# Designing an antibody against a DUF1905 domain protein

Our target was a DUF1905 domain-containing protein from an unclassified member of the Armatimonadota, and the binder was an antibody Fv, with a heavy chain (HC) and a light chain (LC). Everything in this talk, structures and outcomes alike, was computed by models; none of it has been tested at the bench.

Target sequence: MEIPFEAVAFEWRGPAPFLFARLPEEAAAQVRAVARELSYGWGCITCTVTVGDTTVKTSLMPKDGGYLVPLKVDLQRAENLTVDSVVVGTVRLGSG

Starting design, HC then LC: VH: QVQLVQSGAEVKKPGSSVKVSCKASGGSFSKYPISWVRQAPGQGLEWMGGIIVDLNYINYAQKFQGRVTITADESTSTAYMELSSLRSEDTAVYYCARDYIGGGKIDGMDIWGQGTMVTVSS VL: DIQMTQSPSTLSASVGDRVTITCRASQSIYNHLAWYQQKPGKAPKLLIYKASTLQSGVPSRFSGSGSGTEFTLTISSLQPDDFATYYCQQNLPLPETFGGGTKVEIK

Computed backbone of the complex, before any changes:
């Protein structure tokens, strides 16, 4: 299942300087529709994220009724992502 | 390979606080959740809360909200659980555990600390 | 919060017996259930996760089944090493909750 999204990258408070993008509600709703079957741990969902020409494996993380997409350093570097970048991408659920 | 080693037993008075440590070795400490589970003598298991250090993502069981504080120090690979306003019913063995690992490879608490006995006596 | 009801509370059986322990969730938890074994003075040991996936290093006589609200742990042929207390646990949604435990005593 592939879900397109557009979101703004932000830095989340934590011990490591990671960037995240919050799935917009339309995308989050599609994830919730299948979340029961695909969730592990505290509700994370294994996925791949494609931005531009770069695809990485990661997991969606539930937060405040929605989902966060981690924007790992290798994805950041390959696609020149920084805080406040507009991220246009696709999430493919259940591919780990 | 991953090991969790906890601090030693504690005897506390009612109304005081206890802080139990859980030192991890042999793995990516910050990437997986560390959960805290307690067990009163002769009783079952009770989840208190947990943390994913990398994300400062902390969840508490409602029963302990306001009394429990879970923190971590990534530089020493150590998680902490502090329980305040202790009562006699808080007498228990307190465990830390790795709750799950990424990608759903293991979806349960597969590595446990040895447990820390906390006795609250007047 | 999801209440996990475990039965029986205590079970007496002989070596070689087939043993079944049941666990019921107060709401559907799909397959978000784990089983643990605990011996006196020791931390729990993970046996099964996702209702039916056997943890590495656990003997194949252990199996789990069920989904939704009803789950079972089966020991196909009880061994002396299997004297212990067994707990089920749901881990999604939060908070995680455990069943009350089943003490398996060898006759």
């Amino acid at each position: 299942m592939e879900i397109p999204f557009e979101a703004v990258a932000f830095e989340w408070r934590g011990p490591a300087p990671f960037l995240f993008a919050r799935l917009p509600e339309e995308a989050a709703a599609q994830v919730r529709a299948v979340a029961r079957e695909l969730s592990y741990g505290w509700g994370c969902i294994t996925c791949t994220v494609t931005v531009g020409d770069t695809t990485v494996k990661t997991s969606l993380m539930p937060k405040d009724g929605g989902y966060l997409v981690p924007l790992k350093v290798d994805l950041q570097r390959a696609e020149n992502l920084t805080v406040d970048s507009v991220v246009v991408g696709t999430v493919r659920l259940g591919s780990g | 390979q991953v090991q969790l080693v906890q601090s030693g037993a504690e005897v506390k008075k009612p109304g005081s606080s206890v802080k139990v440590s859980c030192k991890a070795s042999g793995g990516s400490f910050s990437k997986y959740p560390i959960s805290w589970v307690r067990q009163a003598p002769g009783q079952g298991l009770e989840w208190m809360g947990g943390i994913i250090v990398d994300l400062n993502y902390i969840n508490y069981a409602q029963k302990f909200q306001g009394r429990v504080t879970i923190t971590a120090d990534e530089s020493t690979s150590t998680a902490y659980m502090e329980l305040s306003s202790l009562r006699s019913e808080d007498t228990a063995v307190y465990y830390c555990a790795r709750d799950y690992i990424g990608g759903g490879k293991i979806d349960g608490m597969d590595i446990w600390g040895q447990g820390t006995m906390v006795t609250v006596s007047s | 919060d999801i209440q996990m009801t475990q039965s029986p509370s205590t079970l007496s059986a002989s070596v070689g017996d087939r043993v079944t322990i049941t666990c019921r969730a107060s709401q559907s938890i799909y397959n978000h259930l784990a089983w643990y074994q605990q011996k006196p003075g020791k931390a729990p040991k993970l046996l099964i996760y996702k209702a039916s996936t056997l943890q590495s290093g656990v003997p194949s006589r252990f199996s789990g089944s069920g989904s939704g609200t009803e789950f079972t742990l089966t020991i196909s042929s009880l061994q002396p090493d299997d004297f212990a207390t067994y707990y089920c646990q749901q881990n999604l949604p939060l908070p995680e909750t455990f069943g009350g435990g089943t003490k398996v005593e060898i006759k």

Residues are numbered straight along each chain, not by an antibody scheme.

In its modelled pose, the starting design gathered around one exposed aromatic residue, the target's Trp42. From the HC, Pro33, Trp47, Ile52, Tyr57 and Tyr100 all leaned on it, and from the LC, Leu92 and Leu94 did the same, while LC Glu96 hydrogen-bonded to it. At the edges, HC Leu55 reached the target's Phe20 and Met61, HC Tyr57 also hydrogen-bonded to the backbone of Pro62, and HC Asp107 met Tyr40 and Gly41. LC Tyr30 lay against Arg36 and Glu37.

Each candidate below changed the best design so far, which I'll call the current lead.

## 1. HC N56G with LC Y30I

The first candidate paired N56G, in the second HC loop (CDR-H2), with Y30I, in the first LC loop (CDR-L1). It scored above the starting design and became the current lead. HC Asn56 had only grazed the target's Arg13; Gly56 lightly touched Arg13, Gly14, Pro15 and Phe18. LC Tyr30 had rested on the target's Arg36 and Glu37, and Ile30 held no lasting contact. HC Asp107 also stopped packing against Tyr40. Glycine's small size may have eased the fit beside Pro15, but the two changes were never separated.

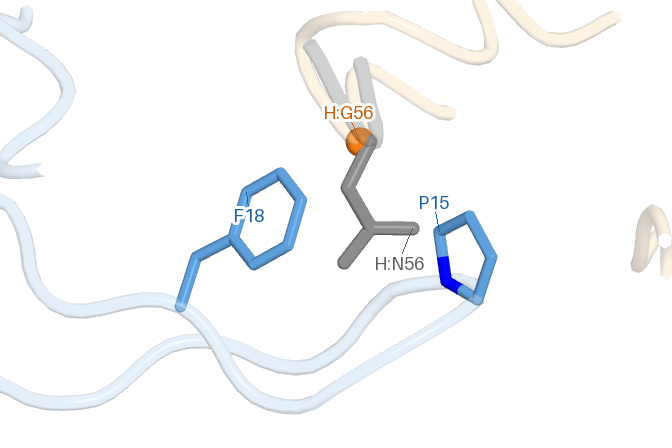
HC N56G near the target's Pro15 and Phe18, with the old binder laid onto the new pose; the old side chain is gray, the new one orange and the target blue. Dashes in these pictures mark polar contacts in a single prediction; the discussion ignores those that don't recur across predictions.

## 2. HC K31R with HC Y57V

Next came K31R, in the first HC loop (CDR-H1), and Y57V, in CDR-H2. The pair scored far below the current lead, which stayed in place. Lys31 had held no steady contact, whereas Tyr57 had covered the target's Trp12, Trp42 and Met61 and hydrogen-bonded to the backbone of Pro62. The model could not place the new version reliably, so its contacts can't be read. A likely reason is that valine has neither the aromatic ring nor the hydroxyl of tyrosine, though K31R came along too.

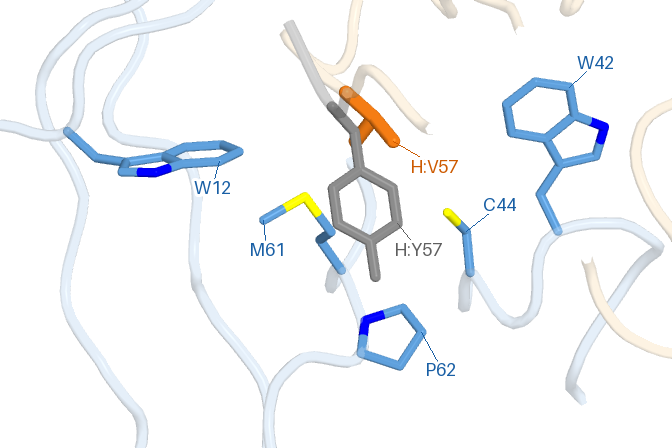
HC Y57V, with the target's Trp12, Trp42, Cys44, Met61 and Pro62.

## 3. HC S35A, HC G56R and HC G103A

Three HC changes arrived together: S35A in CDR-H1, G56R in CDR-H2 and G103A in the third loop (CDR-H3). The set was computed to be unfavorable, and the current lead held. Arg56 did gain a firmer contact with the target's Phe18, in place of glycine's light touches on Arg13, Gly14, Pro15 and Phe18. Ala103 gained a backbone hydrogen bond with Ser39, while residue 35 lost its slight contact with Trp42. One possible cost is a bulky positive charge placed near the target's own Arg13, but no single change can be blamed.

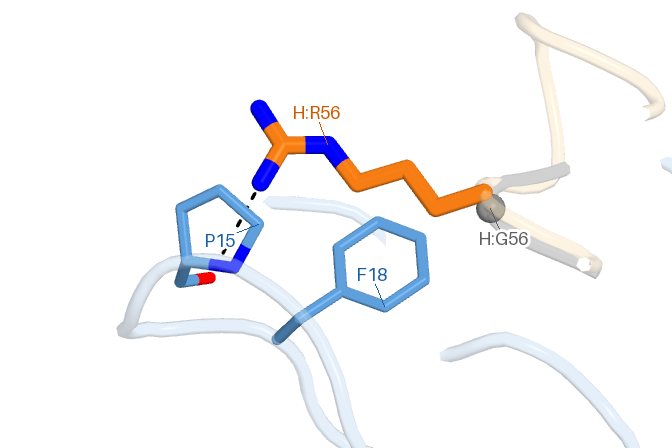
HC G56R beside the target's Pro15 and Phe18.

## 4. LC E96D

This candidate made one change, E96D, in the third LC loop (CDR-L3). It scored above the current lead and replaced it. Aspartate carries the same charge as glutamate on a shorter side chain, and the hydrogen bond to the target's Trp42 survived. Elsewhere, HC Ile101 now packed against Tyr40 and LC Leu92 against Ser39. The shorter acid may have let the chains settle closer, which would fit those gains.

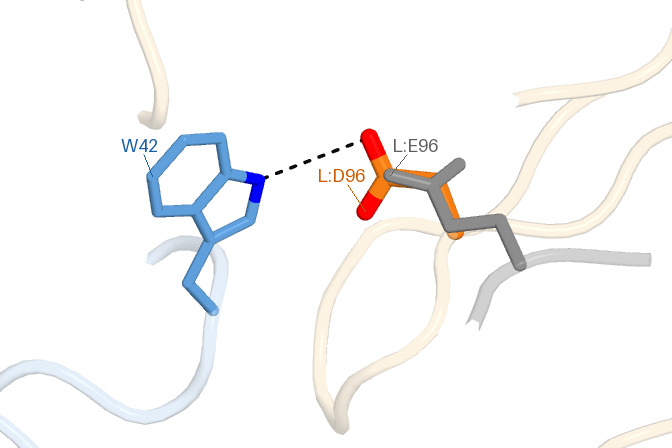
LC E96D at the target's Trp42.

## 5. HC I52W

Here a single CDR-H2 residue grew much larger: I52W. It was computed to be unfavorable, and the E96D design remained the current lead. Ile52 had sat against the target's Trp42 and Met61. Trp52 kept Met61, left Trp42, and picked up Tyr40 and Cys44. Two neighbors lost their places as well: HC Ile58 came off Arg13, and HC Ile101 gave up a backbone hydrogen bond with Gly41. Tryptophan's bulk probably disturbed the surrounding fit in this version of the binder.

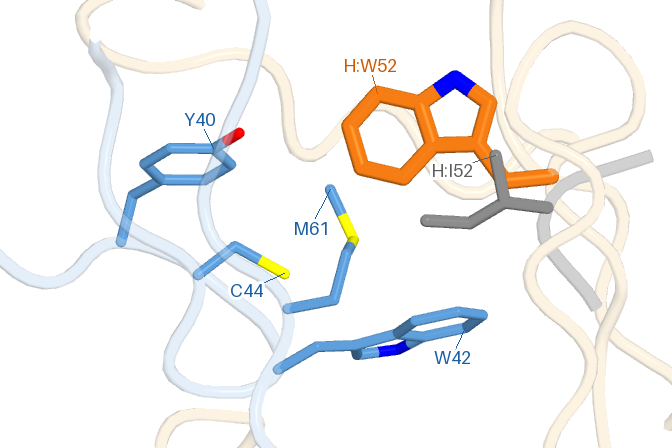
HC I52W, with the target's Tyr40, Trp42, Cys44 and Met61.

## 6. HC Y57F, HC D99H and LC P93L

Position 57 came up again, as Y57F, together with D99H in CDR-H3 and P93L in CDR-L3. The trio scored above the current lead and took over. Phe57 lost tyrosine's hydrogen bond and its contact with the target's Trp12, but kept Trp42, Met61 and Pro62 and added Cys44. HC Asn59 now hydrogen-bonded to the backbone of Pro62. His99 packed against Trp42, which Asp99 had only brushed, and LC Leu93 reached Arg36, where proline had touched nothing steadily. The aromatic ring at 57 seems to have mattered more than its hydroxyl, though the three changes can't be ranked against one another.

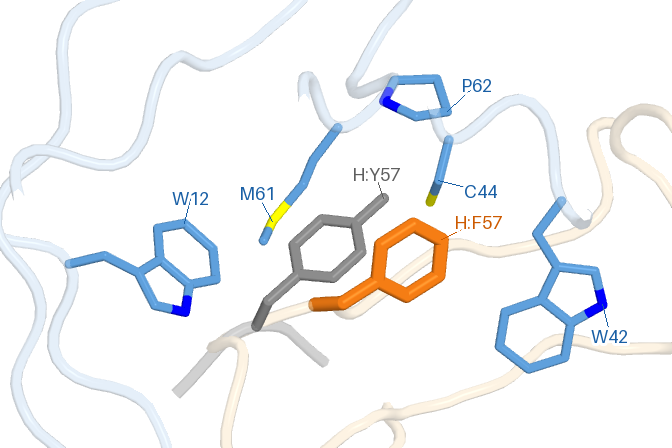
HC Y57F, with the target's Trp12, Trp42, Cys44, Met61 and Pro62.

## 7. HC P33Y with HC G50M

Two HC residues facing the target's Trp42 were enlarged, P33Y in CDR-H1 and G50M in CDR-H2. Together they scored below the current lead, which was kept. Both new side chains did pack against Trp42. The trouble may lie in what they displaced: HC Trp47 and HC Phe57 both left Trp42, and HC Val53 left Pro15. Gains by HC Ile52 on Met61 and Phe57 on Lys63 did not make up for it. Crowding is a fair inference, with the share of each change unknown.

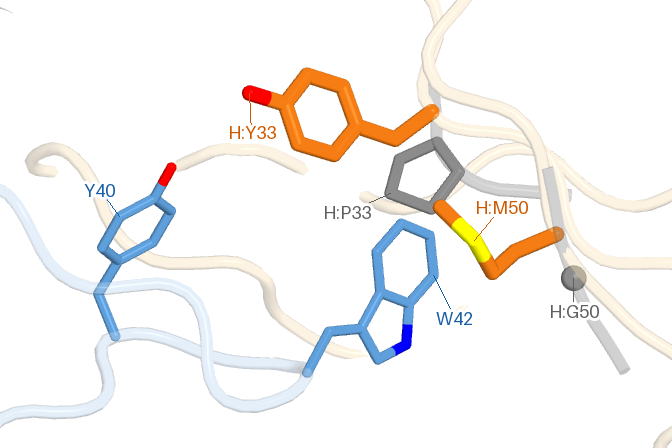
HC P33Y and G50M, with the target's Tyr40 and Trp42.

## 8. HC V53L

This was a modest swap in CDR-H2, V53L. It scored level with the current lead, so nothing was carried forward. Valine had packed against the target's Pro15, and leucine did the same. Both are nonpolar and similar in size, which would explain the tie.

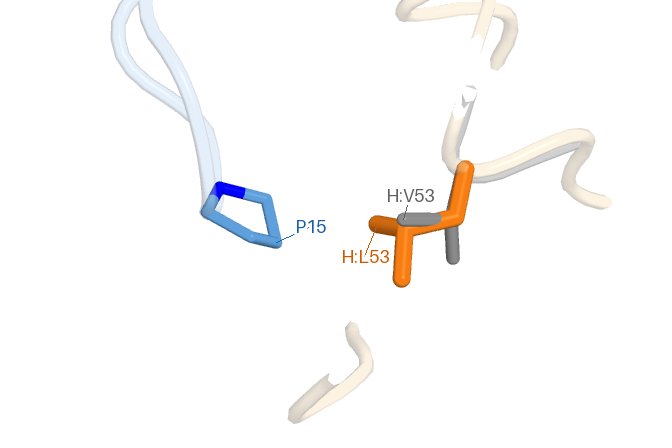
HC V53L at the target's Pro15.

## 9. LC L92R

One CDR-L3 residue changed, L92R, and the candidate scored far below the current lead. Leu92 had been among the busiest LC residues: its side chain lay against the target's Arg36 and Ser39, and its backbone hydrogen-bonded with Ser39, Trp42 and Gly43. With arginine there, the model gave no dependable pose. Putting a positive charge beside the target's Arg36, in place of a nonpolar side chain, is the probable cause. The lead was unchanged.

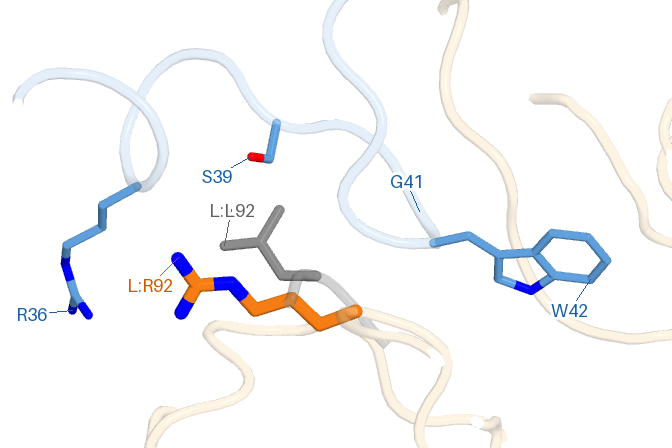
LC L92R, with the target's Arg36, Ser39, Gly41 and Trp42.

## 10. HC D54I, HC K105R and LC L93E

This set joined D54I in CDR-H2, K105R in CDR-H3 and L93E in CDR-L3. It was computed to be unfavorable, so the lead stood. On paper, L93E looked sensible, and Glu93 did form a salt bridge with the target's Arg36, where leucine had simply packed. Meanwhile Ile54 lost aspartate's faint contact with Phe18, Arg105 touched Tyr40 as lightly as lysine had, and LC Asp96 no longer packed against Trp42. The new salt bridge evidently did not carry the set, but the contacts don't show which change cost most.

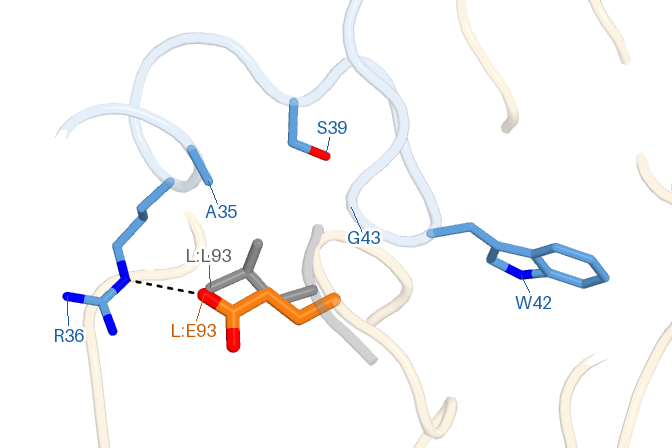
LC L93E, with the target's Ala35, Arg36, Ser39, Trp42 and Gly43.

## 11. HC S35G, HC D54T and LC L92R

L92R returned, now alongside S35G in CDR-H1 and D54T in CDR-H2. This candidate, too, scored far below the current lead, which did not move. HC Ser35 and Asp54 had made only slight contacts, with the target's Trp42 and Phe18, while LC Leu92 held its full set. Again no trustworthy pose emerged. Since L92R alone had brought the same large drop, it probably accounts for much of this one; the other two changes remain unjudged.

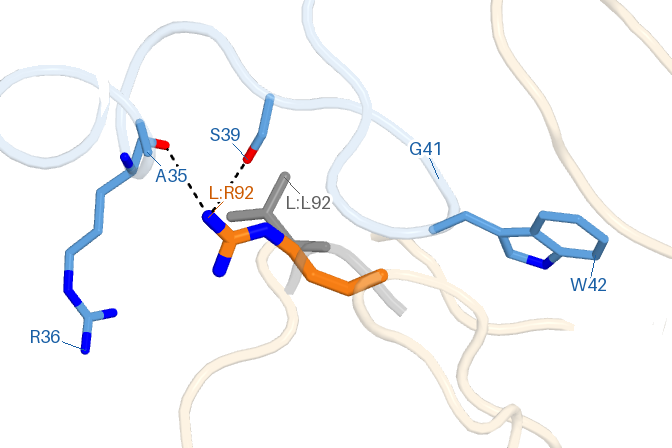
LC L92R, with the target's Ala35, Arg36, Ser39, Gly41 and Trp42.

## 12. HC N59H with LC L92Y

The next pair was N59H, in CDR-H2, and L92Y, in CDR-L3. It fell far below the current lead, and the lead stayed. Asn59 had supplied the hydrogen bond to the backbone of the target's Pro62, and Leu92 the contacts already described. The model lost confidence in the pose, so no new contacts can be read. Both residues had been doing real work in the modelled interface, and either loss could be responsible.

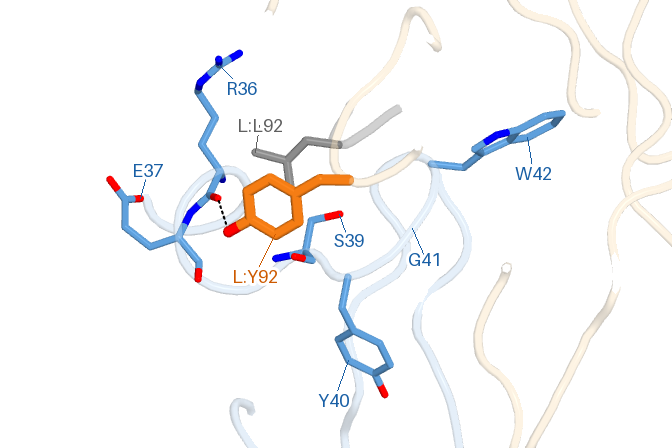
LC L92Y, with the target's Arg36, Glu37, Ser39, Tyr40, Gly41 and Trp42.

## 13. HC I52W with HC K105R

Two changes seen before now came together, I52W in CDR-H2 and K105R in CDR-H3. This time the candidate scored above the current lead and replaced it. Trp52 moved from isoleucine's place on the target's Trp42 to Tyr40, and Arg105 also packed against Tyr40, which lysine had only skimmed. The cost was HC Leu55 on Met61 and LC Asp96's packing on Trp42. Two large side chains sharing an aromatic residue may explain the gain. I52W had lost on its own, but in an earlier background, so whether Arg105 or the other changes since then rescued it is open.

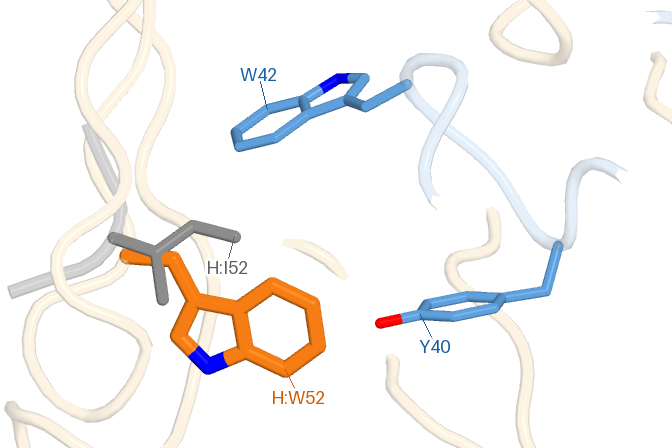
HC I52W, with the target's Tyr40 and Trp42.

## 14. HC F57L

Position 57 was tested by itself with F57L. The result was far below the current lead, which was retained. Phe57 had covered the target's Trp42, Cys44, Met61 and Pro62; with leucine, no reliable pose was found. Leucine is nonpolar too, so greasiness alone was apparently not enough, and the flat aromatic ring looks like the feature that counted.

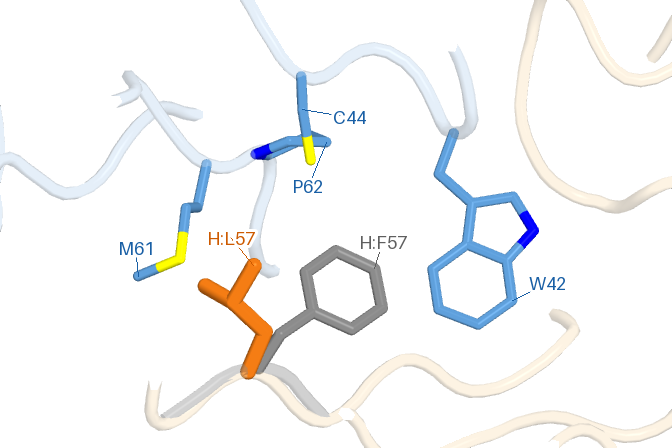
HC F57L laid onto the earlier design's pose, with the target's Trp42, Cys44, Met61 and Pro62.

## 15. HC V53I with HC D54E

Two neighbors in CDR-H2 changed conservatively, V53I and D54E. The pair matched the current lead, and the lead was kept. Ile53 still packed against the target's Pro15, and Glu54 still grazed Phe18. LC Leu94 gained Pro62 while HC Ile51 lost Pro15. Shape and charge were largely preserved, which fits the lack of movement.

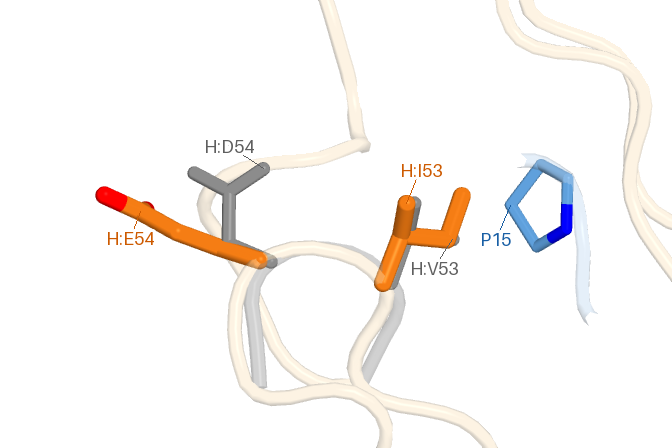
HC V53I and D54E near the target's Pro15.

## 16. HC V53L, HC I101M and LC N31D

V53L came back with I101M in CDR-H3 and N31D in CDR-L1. The score was again about even, so the lead did not change. Leu53 kept its place on the target's Pro15, and neither 101 nor 31 had a steady contact before or after. HC Leu55 regained Met61 as HC Ile51 left Pro15. Changes at residues away from the contacts would be expected to matter little.

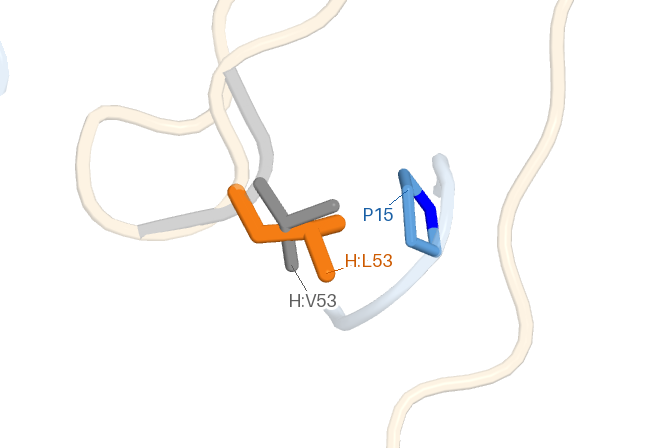
HC V53L at the target's Pro15.

## 17. HC H99M with LC L93E

Here H99M, in CDR-H3, joined a second trial of L93E, in CDR-L3. The pair was computed to be strongly unfavorable, and the current lead survived. Met99 still packed against the target's Trp42. LC Leu93 had packed against Ala35 and Arg36; Glu93 left both and only skimmed Trp42 and Gly43, with no salt bridge this time. HC Ile51 and Val53 left Pro15, and HC Phe57 left Cys44, against one gain, HC Leu55 on Met61. Losing leucine's nonpolar contact probably hurt, but H99M can't be cleared.

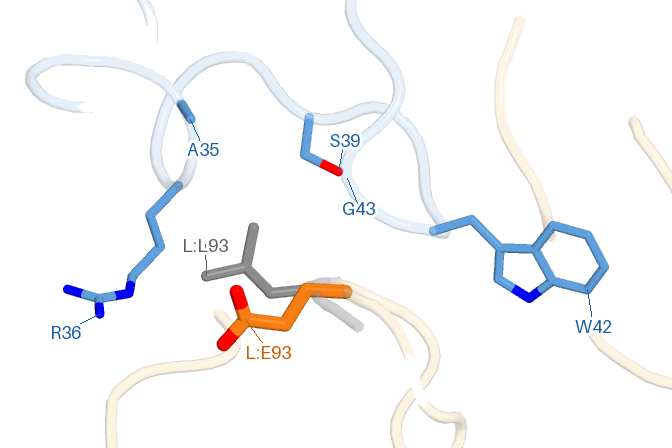
LC L93E, with the target's Ala35, Arg36, Ser39, Trp42 and Gly43.

## 18. HC P33A with HC G56Y

This candidate combined P33A, in CDR-H1, with G56Y, in CDR-H2. It scored below the current lead, which was not replaced. Ala33 still met the target's Trp42. Tyr56 made a backbone hydrogen bond to Trp12 and packed against Arg13, but HC Ile51 and Val53 left Pro15 and HC Ile58 left Trp12. A large side chain where glycine had fitted may have pushed the loop away, though P33A could have contributed.

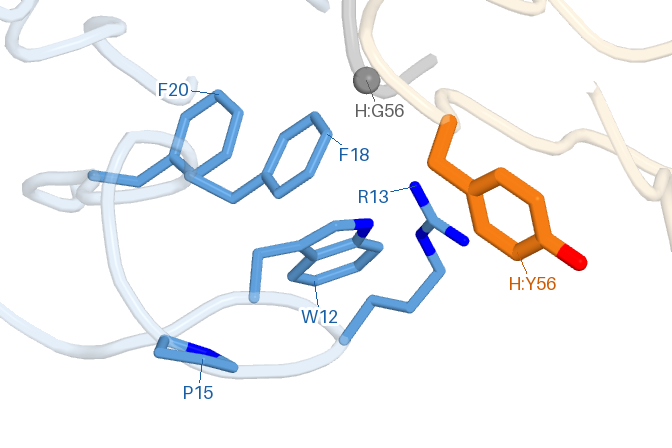
HC G56Y, with the target's Trp12, Arg13, Pro15, Phe18 and Phe20.

## The design that came out ahead

The overall best was the I52W and K105R candidate, which also carried N56G, Y57F and D99H in the HC and Y30I, P93L and E96D in the LC. It was computed to be far more favorable than the starting design, with a confident modelled interface.

Final design, HC then LC: VH: QVQLVQSGAEVKKPGSSVKVSCKASGGSFSKYPISWVRQAPGQGLEWMGGIWVDLGFINYAQKFQGRVTITADESTSTAYMELSSLRSEDTAVYYCARHYIGGGRIDGMDIWGQGTMVTVSS VL: DIQMTQSPSTLSASVGDRVTITCRASQSIINHLAWYQQKPGKAPKLLIYKASTLQSGVPSRFSGSGSGTEFTLTISSLQPDDFATYYCQQNLLLPDTFGGGTKVEIK

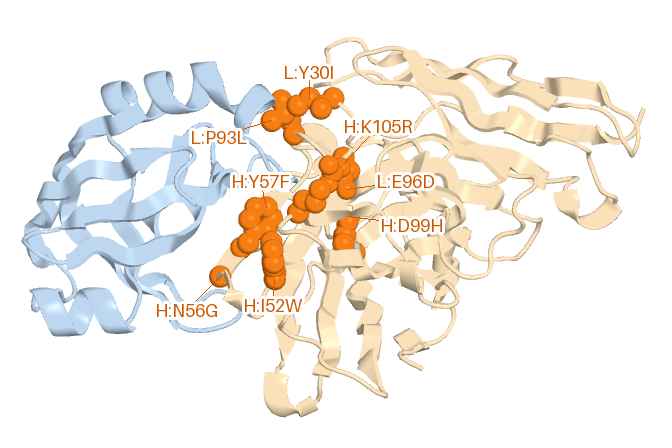
The whole final complex, with the target pale blue, the binder pale orange and the side chains that differ from the start shown as orange spheres.

## What this target wants from a binder

The predictions favor a binder that surrounds the target's Trp42 with nonpolar and aromatic side chains from both chains. HC 57 is the clearest case: it wants an aromatic ring. Phenylalanine served well within a winning set, leucine alone failed badly, and valine failed in a pair. LC 92 wants leucine; arginine there was heavily penalized even alone, and tyrosine fell in a pair. At LC 96, a short acid that hydrogen-bonds to Trp42 was favored.

Around that center the advice is softer. Tyr40 appears to welcome large side chains, such as HC Trp52 with Arg105, but Trp52 lost when tried alone in an earlier background. HC 53 needs only a nonpolar side chain against Pro15, and valine, leucine and isoleucine looked interchangeable. HC Asn59, which hydrogen-bonds to the backbone of Pro62, is worth keeping, although its one replacement was never tested apart.

As for what to avoid, glutamate at LC 93 lost in both of its sets, even when it paired with Arg36, so leucine is the safer choice. Arginine and tyrosine at HC 56 also sat in losing sets, which favors leaving glycine there. Enlarging HC 33 and 50 together seemed to crowd Trp42. A new contact is no guarantee of a better computed score if its neighbors have to let go.